Design review: a nanobody against an unannotated actinomycete protein

The target was an unannotated protein from an Actinomycetes bacterium, and the sequence used may be only one domain of it.

Target sequence: MEACGLINNSDARVLKEAWVLSSSIRSNAMLYLNKRTDVLPLDRQQLEGIARLSGYPRGGASSLEQDYLAATRRGRAVFEKLFFD

The site combined a short N-terminal strand (Glu2 to Leu6) with helical faces around Leu15 to Arg26 and Tyr68 to Glu80. A loop at Arg36 to Leu40 and the C-terminal end at Phe83 to Asp85 completed it. Much of this surface was nonpolar, with charged residues at its edges.

The binder was a nanobody, numbered sequentially along the chain.

Starting binder sequence: EVQLVESGGGLVQAGGSLRLSCAASGFTDGPSIMTWYRQAPGKEREWVAAILGDFITFYADSVKGRFTISRDNSKNTVYLQMNSLKPEDTAVYYCNVTEYTDYGTYRQYWGQGTQVTVSS

Here is the predicted structure of the unmutated complex.
Amino acid sequence: MEACGLINNSDARVLKEAWVLSSSIRSNAMLYLNKRTDVLPLDRQQLEGIARLSGYPRGGASSLEQDYLAATRRGRAVFEKLFFD
Amino acid sequence: EVQLVESGGGLVQAGGSLRLSCAASGFTDGPSIMTWYRQAPGKEREWVAAILGDFITFYADSVKGRFTISRDNSKNTVYLQMNSLKPEDTAVYYCNVTEYTDYGTYRQYWGQGTQVTVSS
């Protein structure tokens, strides 16, 4: 079953950027941890390693975490706008 | 063409657990959101959990902390782990895939649904 709809460029970019960040974190977590993970690590050293692989400067774990939370907030807002109800 | 097949539904006692699977075929590697919806008899369909990419997840308030959505990296399969099930969770659960581009459109695909029944 298929349905189609319209999505403006701003909303599409929010969802695409969130998708890219989400996929990049998975890839870099696998490289750093050498294992699959379904959540951002709570361990700060592991999060630092993932942040370094993702292009953040030294000490960038907090920035990665903030970017992840921001992408989640914006992505959810667009998701609810387009697909809620 | 994208096809979705849900599985893993069944009858379970309250407090129990089930894991649903949604296997997608014909799926592109582009941007998408995979979402579980549910519909109880006589009620409107409601979203339950969604995953954007591999790490960005959304949960409805009614299931937050009890349900976990995840995605298999090597397959187009999404899982819904349902813990601490309540009779209110009884519904047909549907898998949805939404593909989107920055060109101005999105497409949605639906599975056939799988029944989940939680007895008291």

In the starting model, CDR2 lay across the helices, with Phe55 reaching the Arg36 to Leu40 loop. CDR3 ran beside the target's N-terminal strand, and CDR1 touched Trp19, Leu15 and Phe79. Structures and rankings alike were computed, and no experiment has tested them. Each round tried one or two swaps on the current lead, the best-ranked design so far.

Round 1. The swaps were Ile56 to Arg and Phe58 to Trp, both in CDR2. The variant was predicted to bind much more weakly than the current lead, which stayed. Ile56 had packed against the target's Ala18, Ser22, Tyr68, Ala71 and Thr72, and Phe58 against Thr72, Gly75, Arg76 and Phe79. The variant's pose was too uncertain to read new contacts from. Arginine's charge may have suited the largely nonpolar surroundings of position 56 poorly, but the two swaps were not separated.

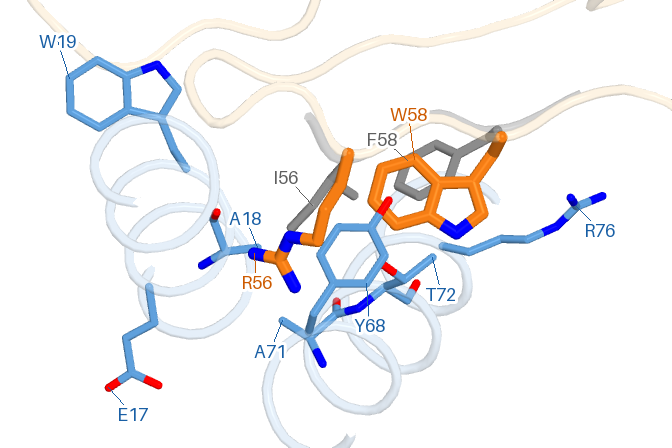
Ile56 to Arg and Phe58 to Trp, laid onto the earlier pose, with old side chains gray, new ones orange, and target residues including Ala18, Tyr68, Thr72 and Arg76 blue. Here and below, any dashes link polar atoms that lie close in one sampled model; the text goes by what most predictions agree on, which may be fewer bonds.

Round 2. Leu52 to His in CDR2 and Arg107 to Trp in CDR3 came to a probable large impairment, by prediction, so the lead stood. Leu52 had packed on Ala18 and Trp19, with a backbone hydrogen bond to Ser22. His52 instead used its side chain to bond Leu15's backbone, and it lost Ala18 and Ser22. Trp107 gave up a salt bridge with the target's Glu2 for slight contact with Ala3 and Cys4. Losing that charge pairing may have hurt, though neither swap's share is known.

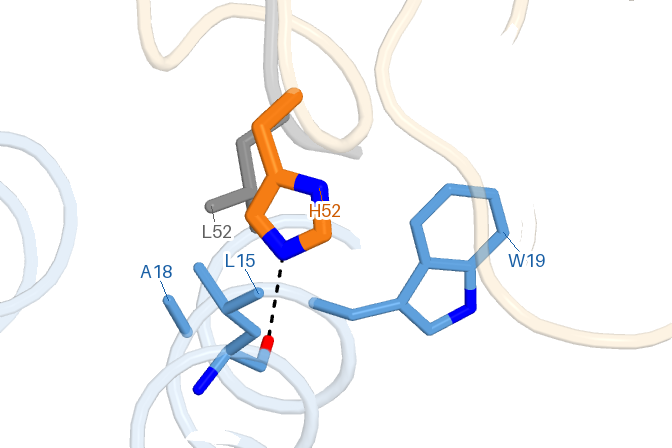
Leu52 to His beside the target's Leu15, Ala18 and Trp19.

Round 3. The only swap was Leu52 to Ile. Of the two designs, the predicted better binder was the variant, which became the current lead. Ile52 kept Ala18, Trp19 and the backbone bond to Ser22, and added contact with Gly75. Nearby, the binder's Trp47 reached Glu80. A branched nonpolar side chain apparently suited this spot, though the contact changes were small.

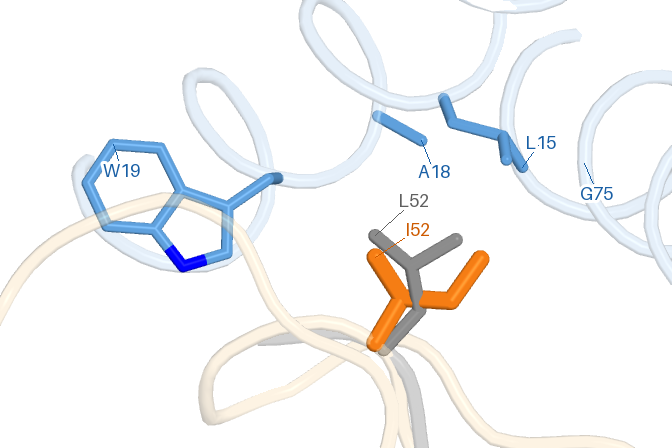
Leu52 to Ile beside the target's Leu15, Ala18, Trp19 and Gly75.

Round 4. Gln108 to Glu, in CDR3, was evaluated alone. This binder was predicted to bind more weakly than the current lead, which was kept. The backbone pairing with the target's Ala3 survived, and the only listed loss was Asp102's packing on Lys16. The contacts explained little; a new negative charge near the acidic Glu2 may have been unwelcome.

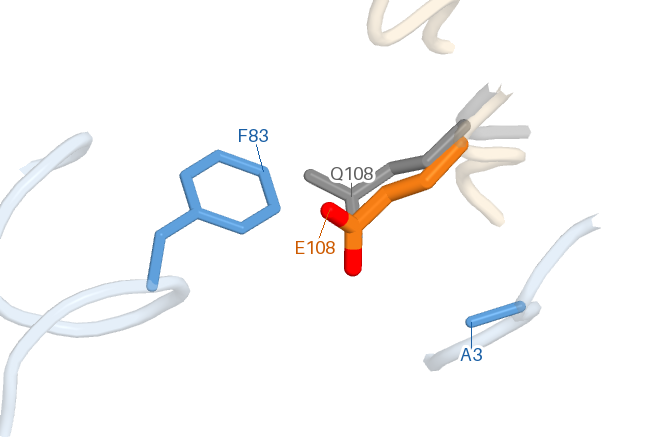
Gln108 to Glu beside the target's Ala3 and Phe83.

Round 5. Pro31 to Val in CDR1 was paired with Gln108 to Glu. Against the current lead, the pair was predicted to bind much more weakly, and it was dropped. Val31 touched Leu15 and Lys16 as well as proline's old partner, Trp19. Glu108 still paired with Ala3's backbone. Elsewhere, Thr98 lost Phe83, and the side chain of Tyr100 lost its hydrogen bond to Leu15's backbone. Glu108 had already ranked worse alone, so Val31 may have added to the harm despite its broader contact.

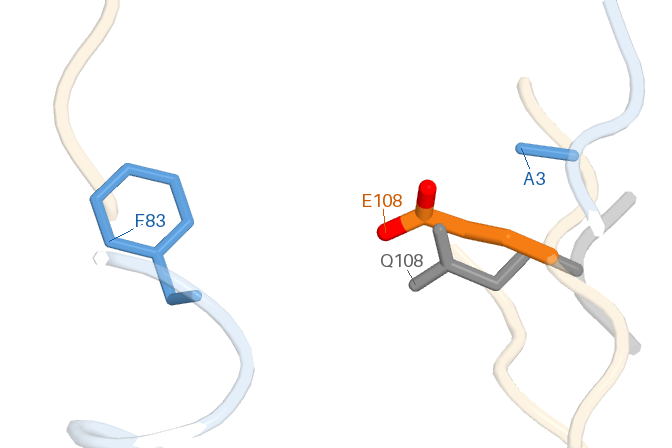
Gln108 to Glu, from the pair with Pro31 to Val, beside the target's Ala3 and Phe83.

Round 6. Gly53 to Gln, in CDR2, was a probable large impairment in the predictions, and the lead did not change. Gly53 had made only slight contact with the target's Trp19 and Ser22. Gln53 formed hydrogen bonds to Trp19 and Ser23 and packed on both, as well as on Ser22. These gains did not explain the result; one possibility is that the larger side chain crowded a place where glycine had fitted.

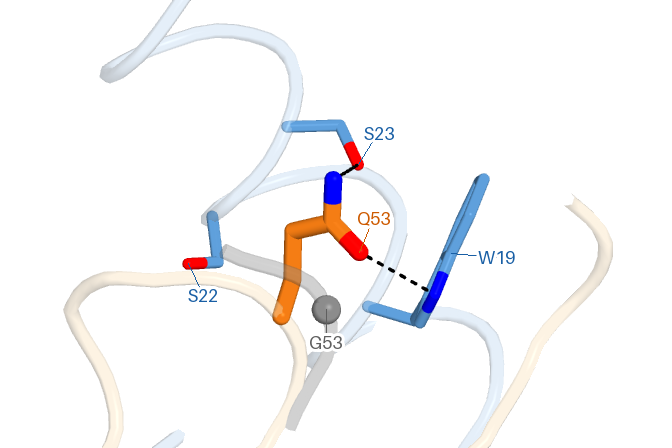
Gly53 to Gln beside the target's Trp19, Ser22 and Ser23.

Round 7. The swaps were Ser32 to Asn in CDR1 and Gln108 to Arg in CDR3. The better predicted binder was the variant, and it took over as lead. Asn32 packed on Trp19, which Ser32 had hardly met. Arg108 kept its backbone pairing with Ala3, added one with Glu2, packed on Phe83 and formed a salt bridge with Asp85. That charge match was a plausible source of the gain, but the swaps were tested only together.

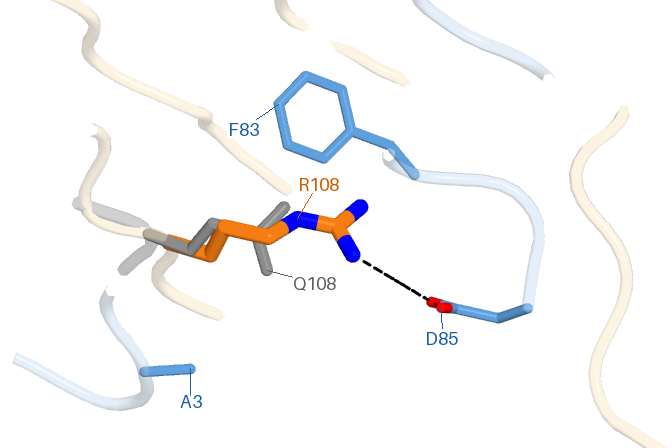
Gln108 to Arg beside the target's Ala3, Phe83 and Asp85.

Round 8. Ile33 to Phe in CDR1 and Phe55 to Leu in CDR2 were evaluated together. This binder was predicted to bind about as strongly as the current lead, so the lead was retained. Phe33 kept Phe79 and Phe83 but lost Leu15. Leu55 kept its backbone bonds to Ser22 and Tyr68 and its packing on Ile25, Arg26, Asp38 and Val39, while losing Thr37 and Leu40. Both positions stayed nonpolar, which may be why little changed.

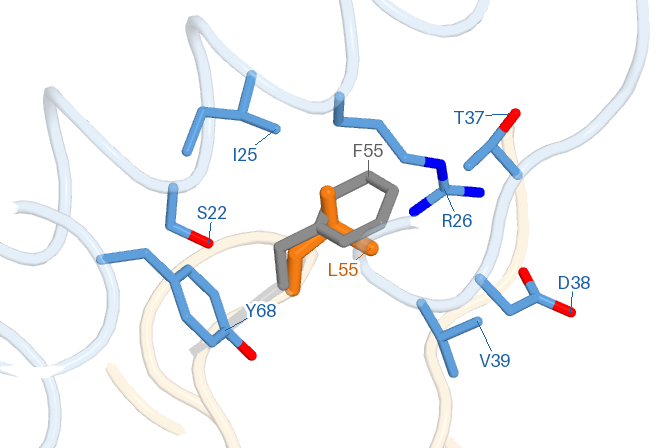
Phe55 to Leu beside the target's Ser22, Ile25, Arg26, Thr37, Asp38, Val39 and Tyr68.

Round 9. Two CDR3 swaps, Tyr100 to Pro and Tyr106 to His, were predicted to bind much more weakly than the current lead, and were not carried forward. Pro100 still touched Leu15 but lost the side-chain hydrogen bond to its backbone. His106 kept the backbone pairing with Gly5 and its side chain bonded the backbones of Gly5 and Leu6, yet packing on Cys4, Leu6 and Phe83 disappeared. Losing two large aromatic side chains may have cost more than the new polar contacts returned.

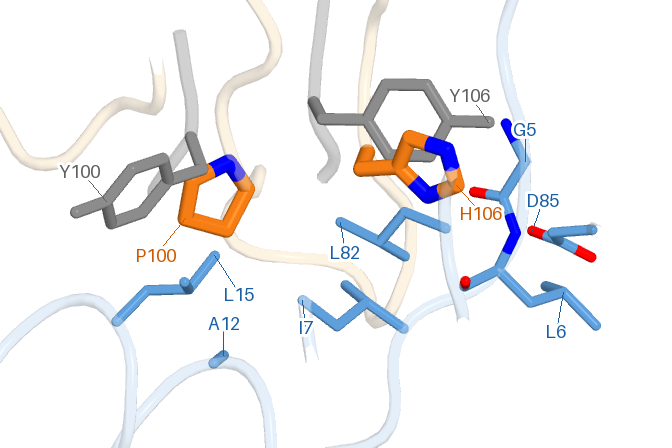
Tyr100 to Pro and Tyr106 to His beside target residues including Gly5, Leu6, Leu15 and Asp85.

Round 10. Phe58 to Leu in CDR2, with Thr105 to Met in CDR3, was a probable impairment by prediction, and the lead held. Leu58 touched the same Arg76 and Phe79 as phenylalanine had, and Met105 made no more of Gly5, Leu6 and Ile7 than threonine did. Arg108 lost its backbone bond to Glu2. Leucine's smaller, non-aromatic side chain may have filled the space less well, but the pair left this unresolved.

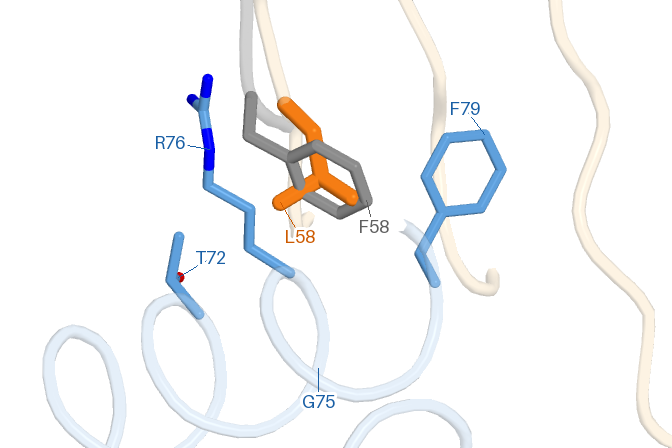
Phe58 to Leu beside the target's Thr72, Gly75, Arg76 and Phe79.

Round 11. The swaps were the CDR2 neighbors Asp54 to Asn and Phe55 to Ile. Of the two designs, the variant was the better predicted binder and became the current lead. Asn54 kept aspartate's backbone bond to Ser22 and packing on Arg26. Ile55 kept both backbone bonds, to Ser22 and Tyr68, and most of its packing, exchanging Thr37 for Tyr68. Isoleucine evidently remained compatible with this mostly nonpolar pocket, but the contacts did not show why the pair ranked higher.

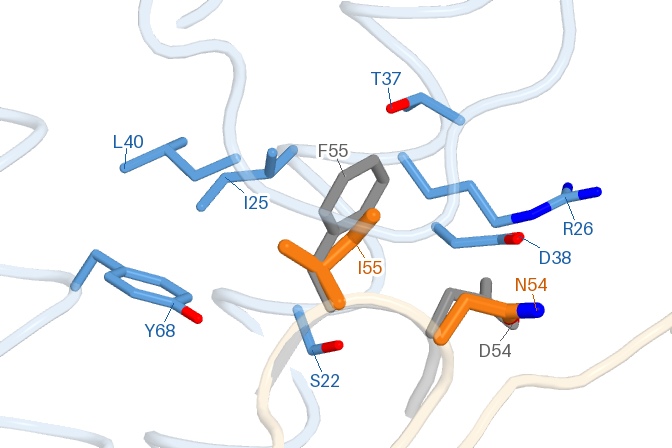
Asp54 to Asn and Phe55 to Ile beside target residues including Ser22, Arg26, Asp38, Leu40 and Tyr68.

Round 12. Tyr106 to Arg and Arg108 to Tyr, both in CDR3, gave a binder predicted to be weaker than the current lead, which stayed. Arg106 formed a salt bridge with Asp85 and side-chain bonds to the backbones of Leu6 and Leu82, but lost Cys4, Ile7 and Phe83. Tyr108 kept the pairing with Ala3 and lost Glu2 and Phe83. A charged side chain was probably a poor substitute for tyrosine on this nonpolar patch.

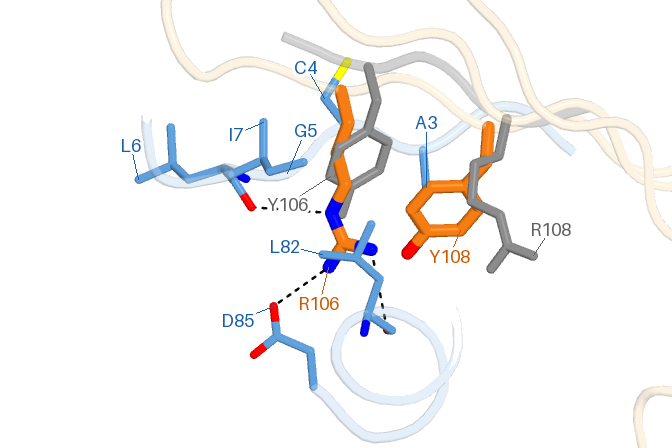
Tyr106 to Arg and Arg108 to Tyr beside target residues including Ala3, Leu6, Leu82 and Asp85.

Round 13. Thr98 to Glu and Gly104 to His, in CDR3, were predicted to bind much more weakly than the current lead, and were set aside. Glu98 lost Phe83 and only grazed Phe79 and Leu82. His104 kept the backbone pairing with Ile7 and gained a hydrogen bond to Asn9. Glutamate's charge among nonpolar residues may have outweighed that gain, though the swaps were not separated.

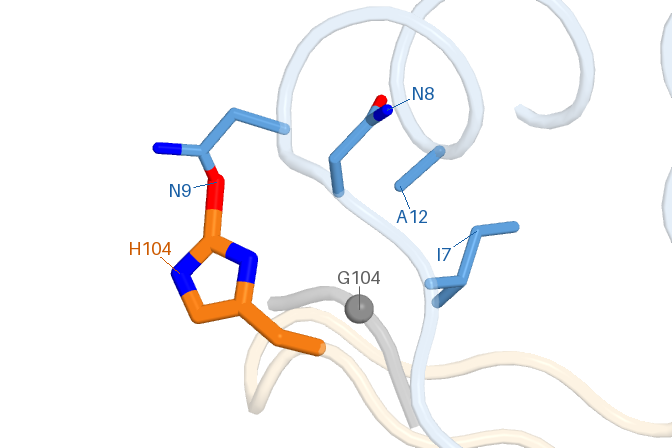
Gly104 to His beside the target's Ile7, Asn8, Asn9 and Ala12.

Round 14. Arg108 to Lys and Tyr109 to Asp, also in CDR3, were a probable impairment on prediction, leaving the lead in place. Lys108 kept Ala3 but lost the backbone bond to Glu2 and the packing on Phe83. Asp109 gave up Met1 and sat near Glu2, where like charges probably repelled.

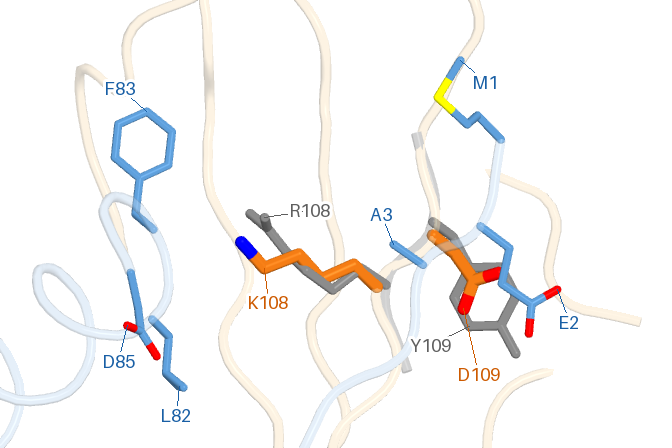
Arg108 to Lys and Tyr109 to Asp beside target residues including Met1, Glu2, Ala3 and Phe83.

Round 15. With Gly104 to Phe alone, neither design was the better predicted binder; they ranked about the same, and the lead was kept. Phe104 preserved the backbone pairing with Ile7 and packed on Ala12. Meanwhile Asp102 lost its salt bridge with Lys16, and Tyr103 packed there instead. The gains and losses may have cancelled.

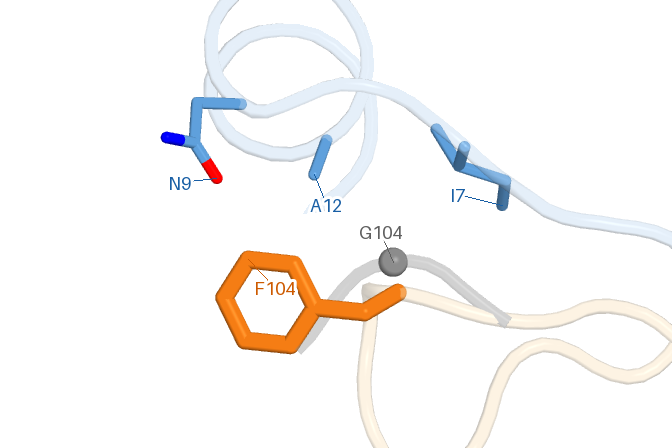
Gly104 to Phe beside the target's Ile7, Asn9 and Ala12.

Round 16. Thr105 to Met and Arg108 to Leu, in CDR3, were evaluated together. This binder was predicted to be weaker than the current lead, so it was not adopted. Met105 packed on Cys4, while Tyr106 lost that contact. Leu108 kept Ala3 and Phe83 but not the backbone bond to Glu2. Leucine also had no positive charge to offer the target's acidic Glu2 and Asp85, a possible reason for the drop.

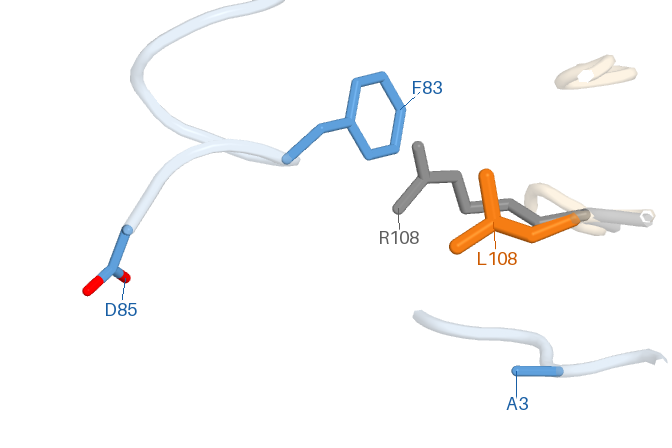
Arg108 to Leu beside the target's Ala3, Phe83 and Asp85.

The best design overall was therefore the round 11 lead, predicted to bind far better than the start. It carried Ser32 to Asn, Leu52 to Ile, Asp54 to Asn, Phe55 to Ile and Gln108 to Arg.

Best binder sequence: EVQLVESGGGLVQAGGSLRLSCAASGFTDGPNIMTWYRQAPGKEREWVAAIIGNIITFYADSVKGRFTISRDNSKNTVYLQMNSLKPEDTAVYYCNVTEYTDYGTYRRYWGQGTQVTVSS

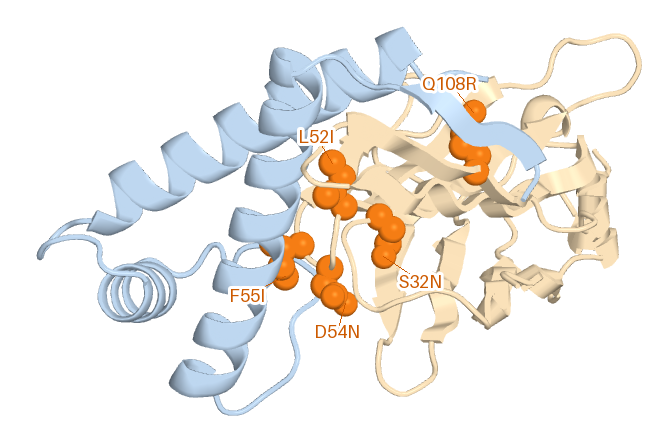
The whole final complex, with the target pale blue, the binder pale orange, and side chains that differ from the start shown as orange spheres.

What this target wants from a binder, as far as the predictions go, is a nonpolar CDR2 and an aromatic, strand-pairing CDR3. At position 52 they favor isoleucine over leucine. Position 55 accepted phenylalanine, leucine or isoleucine, with isoleucine in the best design. Ile56 and Phe58 are best kept, since every pair that changed them ranked lower. Gly53 should stay small: glutamine ranked far worse on its own.

In CDR3, Tyr100 and Tyr106 are worth keeping against Leu15 and the N-terminal strand. Position 108 favors arginine. Glutamate ranked worse there alone, and tyrosine, lysine and leucine did so in pairs. Arginine's benefit may not rest on the Asp85 salt bridge, which is absent from the final model. Position 104 tolerated phenylalanine, even with the Asp102 to Lys16 salt bridge lost. The predictions advise against acidic side chains at 98, 108 and 109, though only the case at 108 was tested alone. Extra contacts are no guarantee either: several variants gained them and still ranked lower.